Side-chain changes in a nanobody modelled against a VOC domain-containing protein

The target was a VOC domain-containing protein: MIKFAYTILYVQNVTKTVDFYEKAFGFTRKFIAPGNDYAELLVGETTLSFAAVALAKTNLKNGFIESNLEDKPFGIEIGFTTDNVIETIATAEKAGALIVENPKTKPWGQTVAYLRDPDGFLIEICTPMN

The starting nanobody, numbered sequentially along its chain, was: EVQLVESGGGLVQPGGSLRLSCAASGRTSSIQVQAWFRQAPGQEREFVAGILLHVYIFLYADSVRGRFTNSRDNSKNTLYLQMNSLRAEDTAVYYCAALLELVVVDLNSPSEWDYWGQGTLVTVSS

Computed backbone of the complex, before any changes:
């Protein structure tokens, strides 16, 4: 049986990234590992995780492209739903997020906005679909 | 229940090497983290190295990074600690620890850990 267990973002400074997600979205820290190379957050029914780039490189001989704000985001997004997109965006920006697309209400009634976290990963913030 | 048995401690000169073993037995499938702590005389236990078993990531305290290397024999549930370039400040009783659940925990705090071994003494001296 295959299960979707976790998503791991490769970041430069795990502690700083965890601090951003806690401040921006109020997520609860599961732990930051001793040595600060790996951490997990409670995000609903799944785990959002962060690994230091240096740690991730030990597992991947051929490497990977590192995320950063100077380049376009990777063709992947992390979506969070909230009943208050405008307030969430304001809190996230104060915590260090970059607004890429301001909130817009779509024809079907959903409000959607796009951010980049300080490591350059693309985040969608939207209202839930009924 | 989980039991942890350490071995491999001893007396070694500065710059030398030792390899510690921690064999886990009992309900080993419940273990989420297996780790080494150490306690020098008059000091509190401190985290040294370990492994997050659910993602198979080896962890190191900054004071030992680059000198100590973890490895694990999964068929024997045994965590190894290869200690190289040993220094006098590495002198301590080394304890194996196991944690069953990774939910809102401080892994550096000895009080968070569920099971402990008896310890093995490492002395680094001329």

All structures and effects on binding described here were predicted by computation, and none was measured.

The first variant combined Leu52Val and Leu59Arg in CDR2 with Val105Ile in CDR3, for a large predicted loss. Originally, Leu52 lay against target Phe31 and Tyr38, Leu59 touched target Ala33, and the Val105 backbone bonded to target Lys30. The variant could not be placed reliably, which left the cause open. The starting design remained the running best, the basis for each new variant until surpassed.

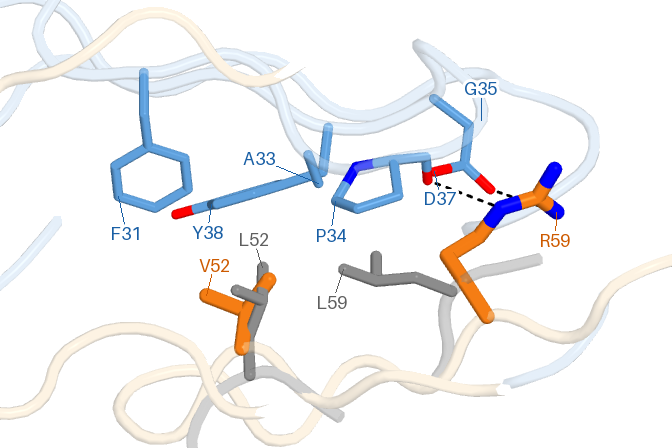
Leu59Arg and Leu52Val near target Phe31, Ala33 and Tyr38, with old side chains gray, new ones orange and target residues blue. These views use one predicted model apiece and draw its polar contacts as dashes; the text follows the consensus of the predictions, so the two can differ.

Leu107Ala, in CDR3, gave a predicted gain and became the running best. Alanine kept leucine's contacts with target Phe31 and Pro34, added Ala33, and formed a backbone hydrogen bond with target Ile32. The smaller side chain probably let the loop settle closer to the target strand. Binder Val33 also reached target Phe31, while binder Leu59 shifted to target Pro34 and Leu55.

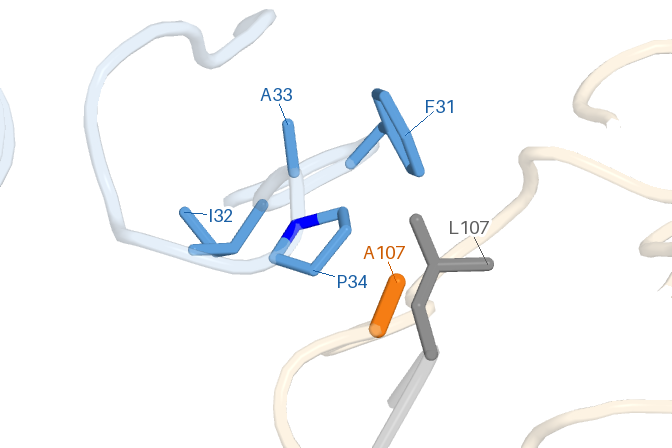
Leu107Ala beside target Phe31, Ile32, Ala33 and Pro34.

With Val33Phe in CDR1 and Leu102Pro in CDR3, the modelled interaction got weaker, and both were discarded. Proline still met target Phe31, but the new phenylalanine lay against target Ala33 and Pro34 instead. Binder Val105 and Ala107 also lost Phe31, suggesting that the packing around this ring had been disturbed.

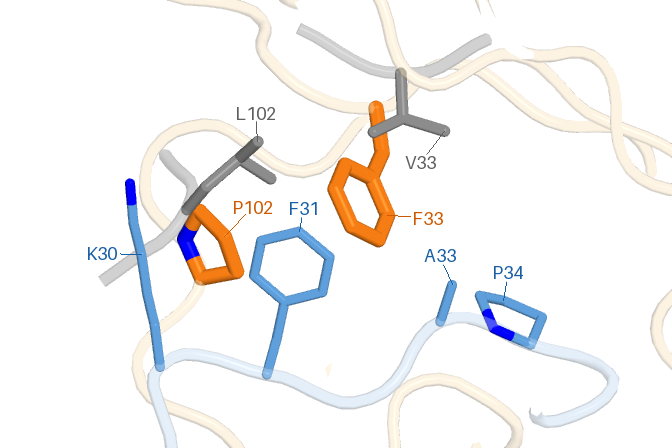
Val33Phe and Leu102Pro with target Lys30, Phe31, Ala33 and Pro34.

Ile57Tyr in CDR2, together with Val103Trp and Trp113Tyr in CDR3, was superior by the score, and all three entered the running best. Isoleucine had touched target Tyr38 and Leu55, whereas tyrosine extended to Ala51 and to Ala56 and Asn59 of the helix. Trp103 rested on target Lys30 and Leu42, where valine had only grazed Lys30, while Tyr113 drew back from target Pro34. Wider aromatic packing plausibly helped, although no mutation was tested alone.

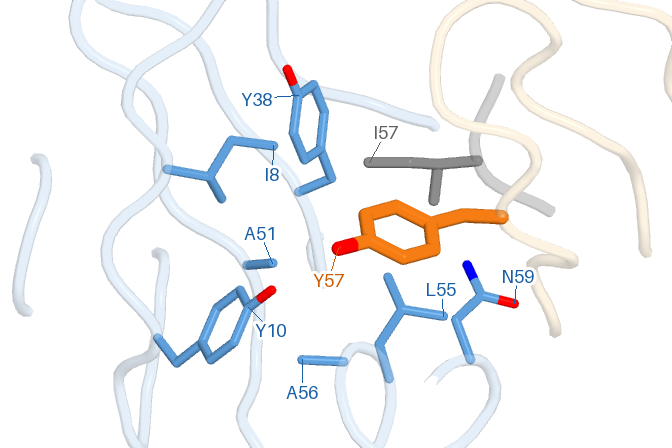
Ile57Tyr among target Tyr38, Ala51, Leu55, Ala56 and Asn59.

The CDR2 pair Tyr57Pro and Leu59Tyr brought a large predicted loss and was dropped. No dependable complex emerged. Proline removed the ring that had spanned target Tyr38 and the helix, and tyrosine added bulk where leucine had met target Pro34 and Leu55. Either might have been responsible.

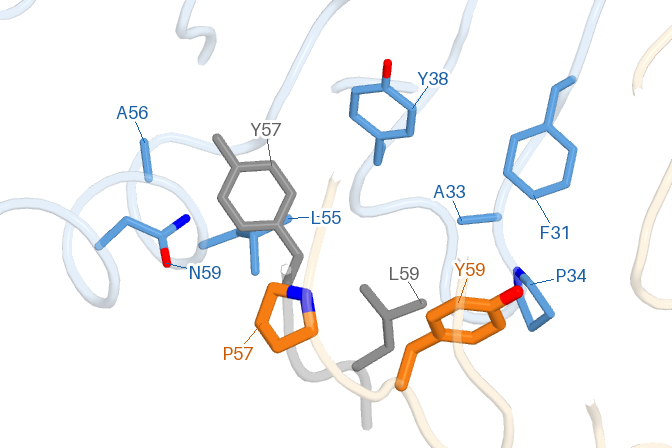
Tyr57Pro and Leu59Tyr near target Pro34, Tyr38 and Leu55.

Phe58Leu in CDR2 with Asp106Ala in CDR3 was inferior by the score and was not kept. Before and after, these positions only brushed target Leu55 and Ile32, respectively. The effect may have been indirect: framework Arg65 lost its salt bridge to target Asp37, and a backbone bond with target Ile32 passed from binder Val105 to Val104.

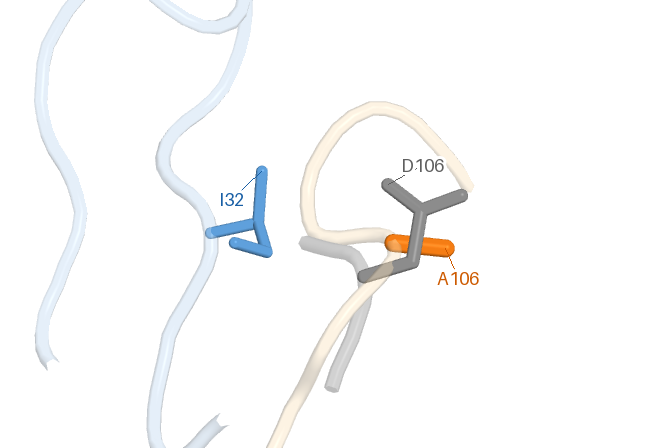
Asp106Ala next to target Ile32.

The modelled interaction grew stronger with Leu59Ile in CDR2 and Leu102Ile in CDR3, and both joined the running best. Position 59 still contacted target Pro34 and Leu55, and position 102 target Phe31, so the contacts did not explain the gain. Isoleucine branches nearer the backbone and may have steadied the loops.

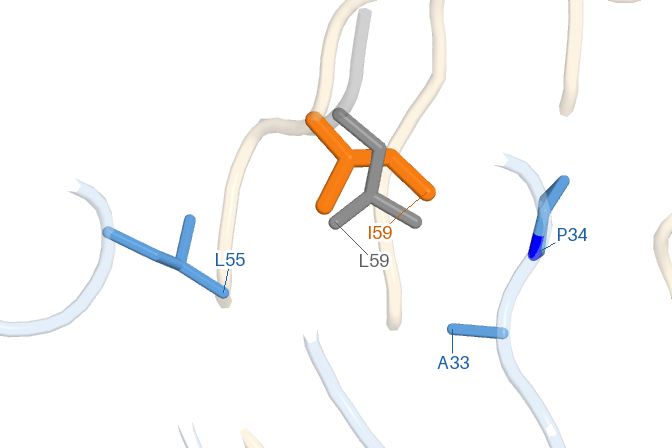
Leu59Ile with target Ala33, Pro34 and Leu55.

Combining Trp103Ser and Asn108Leu in CDR3 produced a large predicted loss, and neither was retained. Serine gave up tryptophan's packing on target Leu42 and barely reached Lys30. Leucine lay against target Phe31 and Pro34 but could not reproduce asparagine's hydrogen bonds to target Asn36 and the Gly35 backbone. Both losses may have mattered.

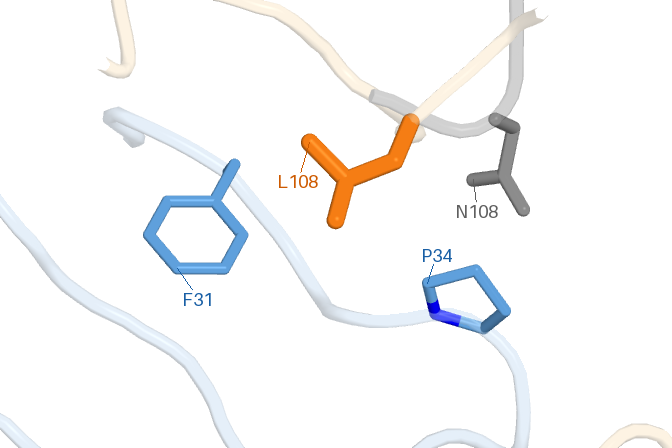
Asn108Leu near target Phe31 and Pro34, with the old binder superimposed on the new pose.

A variant carrying Leu52Phe in CDR2 and Asp106Trp and Asn108Tyr in CDR3 was far inferior by the score and was set aside. Aromatic rings replaced smaller side chains that had fitted against target Phe31, Ile32, Pro34 and Tyr38. Crowding was a plausible cause, but there was no trustworthy pose to confirm it.

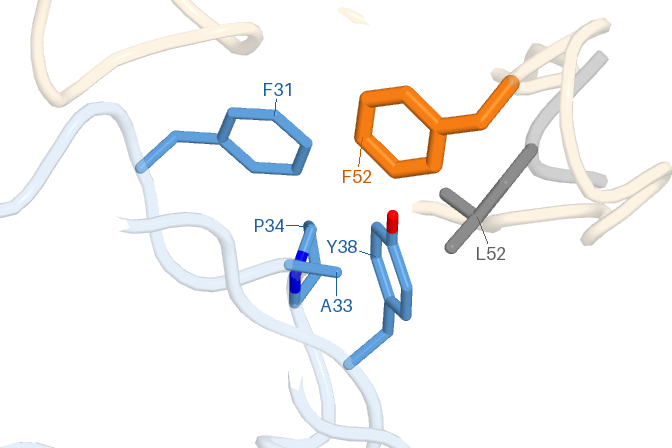
Leu52Phe near target Phe31, Ala33, Pro34 and Tyr38.

Val55Thr, Tyr57Leu and Phe58Lys, all in CDR2, made the modelled interaction much weaker and were abandoned. Threonine preserved the contacts with target Tyr6 and Tyr38, and position 58 stayed peripheral. Leu57, however, kept only target Tyr38, and binder Tyr56 lost its backbone hydrogen bond to target Asn59. Release of the target helix was the likeliest explanation.

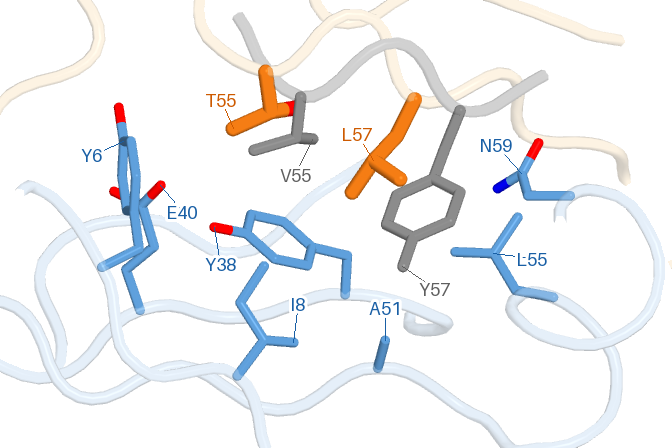
Tyr57Leu and Val55Thr with target Tyr6, Tyr38, Leu55 and Asn59.

On its own, Val105Asp in CDR3 caused a large predicted loss, leaving the running best unchanged. Valine had packed against target Phe31 while its backbone bonded to target Lys30 and Ile32. Aspartate did neither, merely skimming target Arg29 and Ile32. A charged residue that favors strands less than valine apparently could not sustain this pairing, even with an arginine nearby.

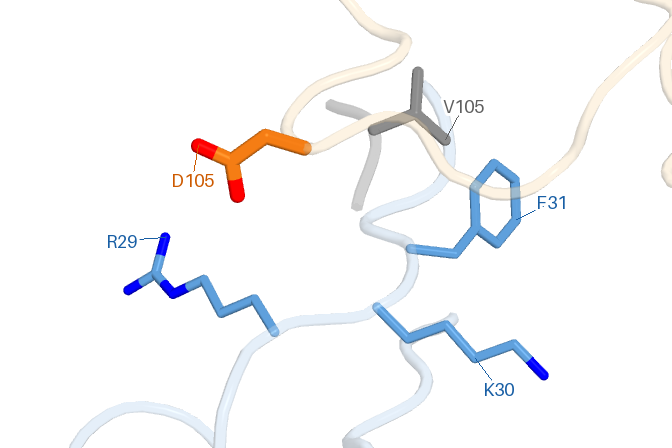
Val105Asp beside target Arg29, Lys30 and Phe31.

Tyr113Val, also in CDR3, was far inferior by the score and was rejected. Tyrosine had scarcely touched target Pro34, and valine made no lasting contact. Yet binder Val33 and Leu52 both lost target Phe31, and framework Phe47 lost target Gly35. The ring may therefore have supported the binding surface from within the nanobody.

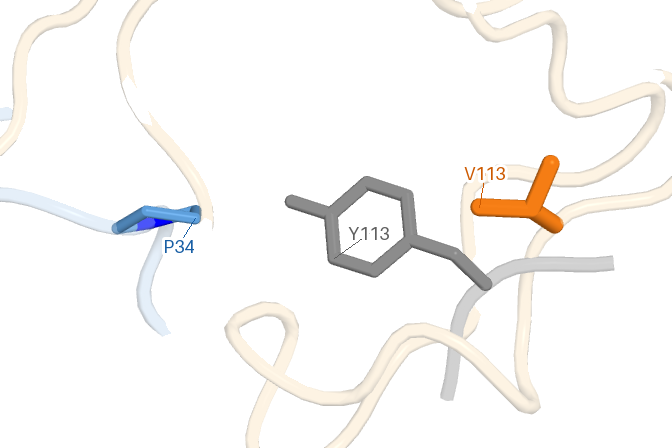
Tyr113Val near target Pro34.

The CDR3 mutations Ile102Gln, Asp106Val and Asn108Leu together weakened the modelled interaction greatly and were not adopted. Polar glutamine left target Phe31, and valine loosened the contact with target Ile32. Leucine stayed on target Pro34 but again lacked the hydrogen bonds to Gly35 and Asn36. The separate contributions could not be resolved.

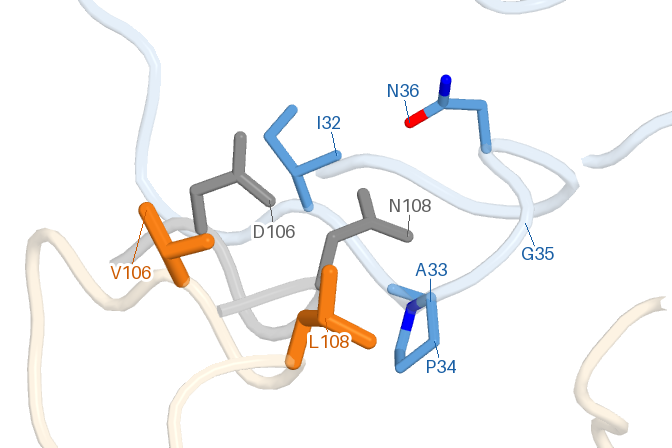
Asn108Leu and Asp106Val along target Ile32 to Asn36.

For Asn108Ser alone the predicted loss was large, so asparagine stayed. Serine touched target Pro34 but made neither hydrogen bond to Gly35 or Asn36, presumably being too short. Binder Val105 also lost its backbone bonds to target Lys30 and Ile32, the latter passing to binder Val104. Asparagine thus seemed to help hold CDR3 in register.

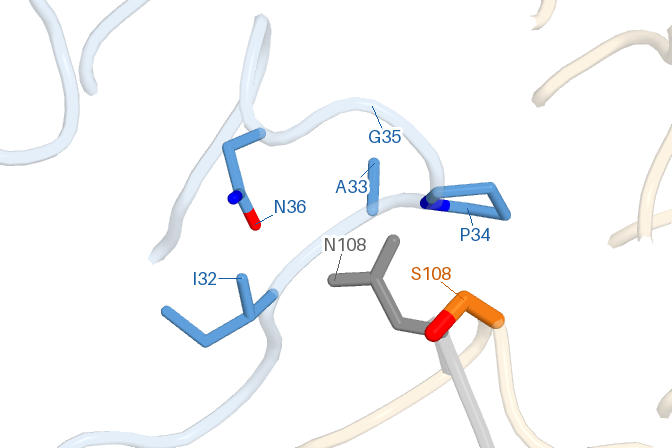
Asn108Ser facing target Pro34, Gly35 and Asn36.

Tyr56Phe, in CDR2, left the modelled interaction essentially unchanged, and the running best kept tyrosine. Both residues bonded to target Asn59 through their backbone, which suggested that the hydroxyl group contributed little.

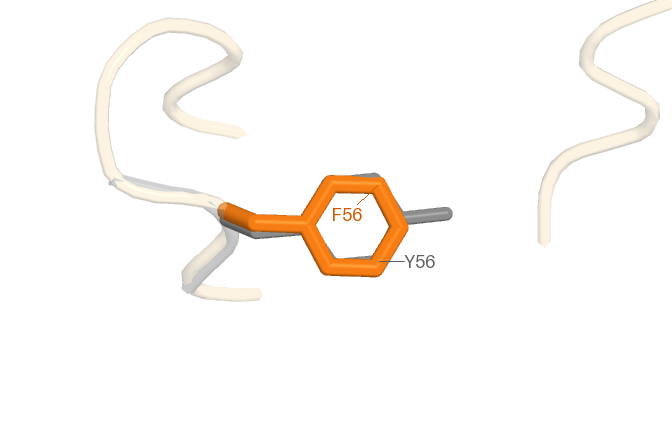
Tyr56Phe, with no target residue close enough to be drawn.

Ala107Val made the modelled interaction much weaker and was not carried forward. Valine still met target Phe31 and Pro34, but the backbone bond with target Ile32 disappeared, as did the contact of binder Val33 with Phe31. The starting leucine had lacked both as well, so a side chain larger than alanine probably held the loop away from the strand.

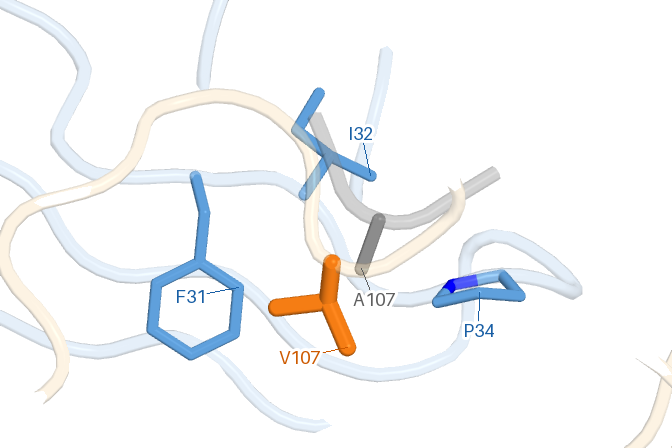
Ala107Val against target Phe31, Ile32 and Pro34.

Asn108Asp gave a predicted loss and was discarded. Aspartate kept the contact with target Pro34 and the hydrogen bond to the Gly35 backbone, but not the bond to Asn36. Binder Val105 lost its backbone pairing, as it had with serine. Retaining part of the polar network may explain why the loss was milder than serine's, while asparagine's neutral amide, which both donates and accepts hydrogen bonds, appeared to fit best.

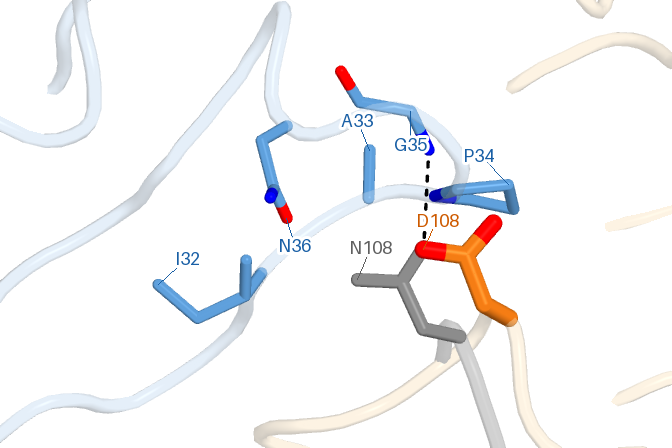
Asn108Asp facing target Pro34, Gly35 and Asn36.

Tyr57Ile, Ile59Leu and Ala107Leu restored three starting residues, and the variant was far inferior by the score. Ile57 kept only target Tyr38 and Leu55, Leu59 retreated to target Ala33, and Leu107 lost the backbone bond with target Ile32. Packing on the helix and pairing with the strand were thus both reduced, and the reversions were not kept.

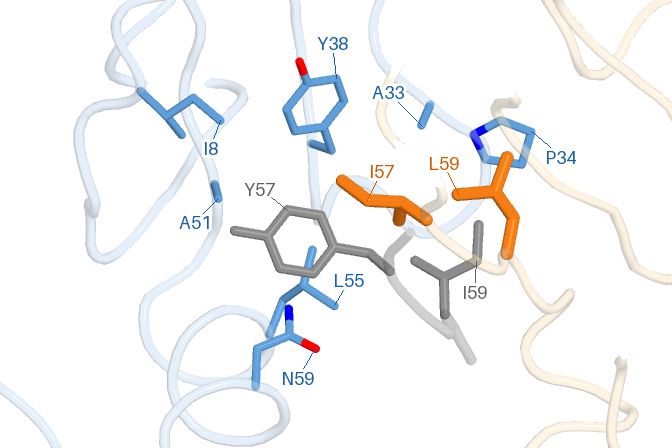
Tyr57Ile and Ile59Leu with target Ala33, Pro34, Tyr38, Leu55 and Asn59.

The best design overall carried Ile57Tyr, Leu59Ile, Leu102Ile, Val103Trp, Leu107Ala and Trp113Tyr. It was far superior to the start by the score, and its interface was predicted with confidence.

Its sequence was: EVQLVESGGGLVQPGGSLRLSCAASGRTSSIQVQAWFRQAPGQEREFVAGILLHVYYFIYADSVRGRFTNSRDNSKNTLYLQMNSLRAEDTAVYYCAALLEIWVVDANSPSEYDYWGQGTLVTVSS

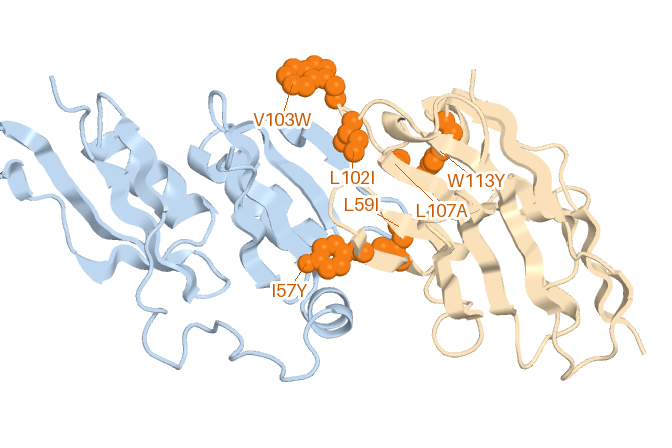
The final complex, with the target pale blue, the binder pale orange and side chains that differ from the start as orange spheres.

The predictions favored a binder whose CDR3 paired backbone to backbone with the target strand from Lys30 to Ile32. Single mutations supported nonpolar valine at binder position 105, small alanine at 107, asparagine at 108 to bond with target Gly35 and Asn36, and an aromatic ring at 113. Combined mutations pointed, less conclusively, to tyrosine at 57 spanning target Tyr38 and the helix, tryptophan at 103 on target Leu42, and isoleucines at 59 and 102 on target Pro34 and Phe31, respectively. Binder Leu52 added packing on target Phe31 and Tyr38, while binder His54 and Arg65 made polar links to target Glu40 and Asp37, although neither link was tested by mutating its residue.

Position 56 tolerated either tyrosine or phenylalanine. The predictions disfavored negative charge at 105 or 108, a shorter side chain at 108, added bulk at 107, and removal of the ring at 113 and probably at 57.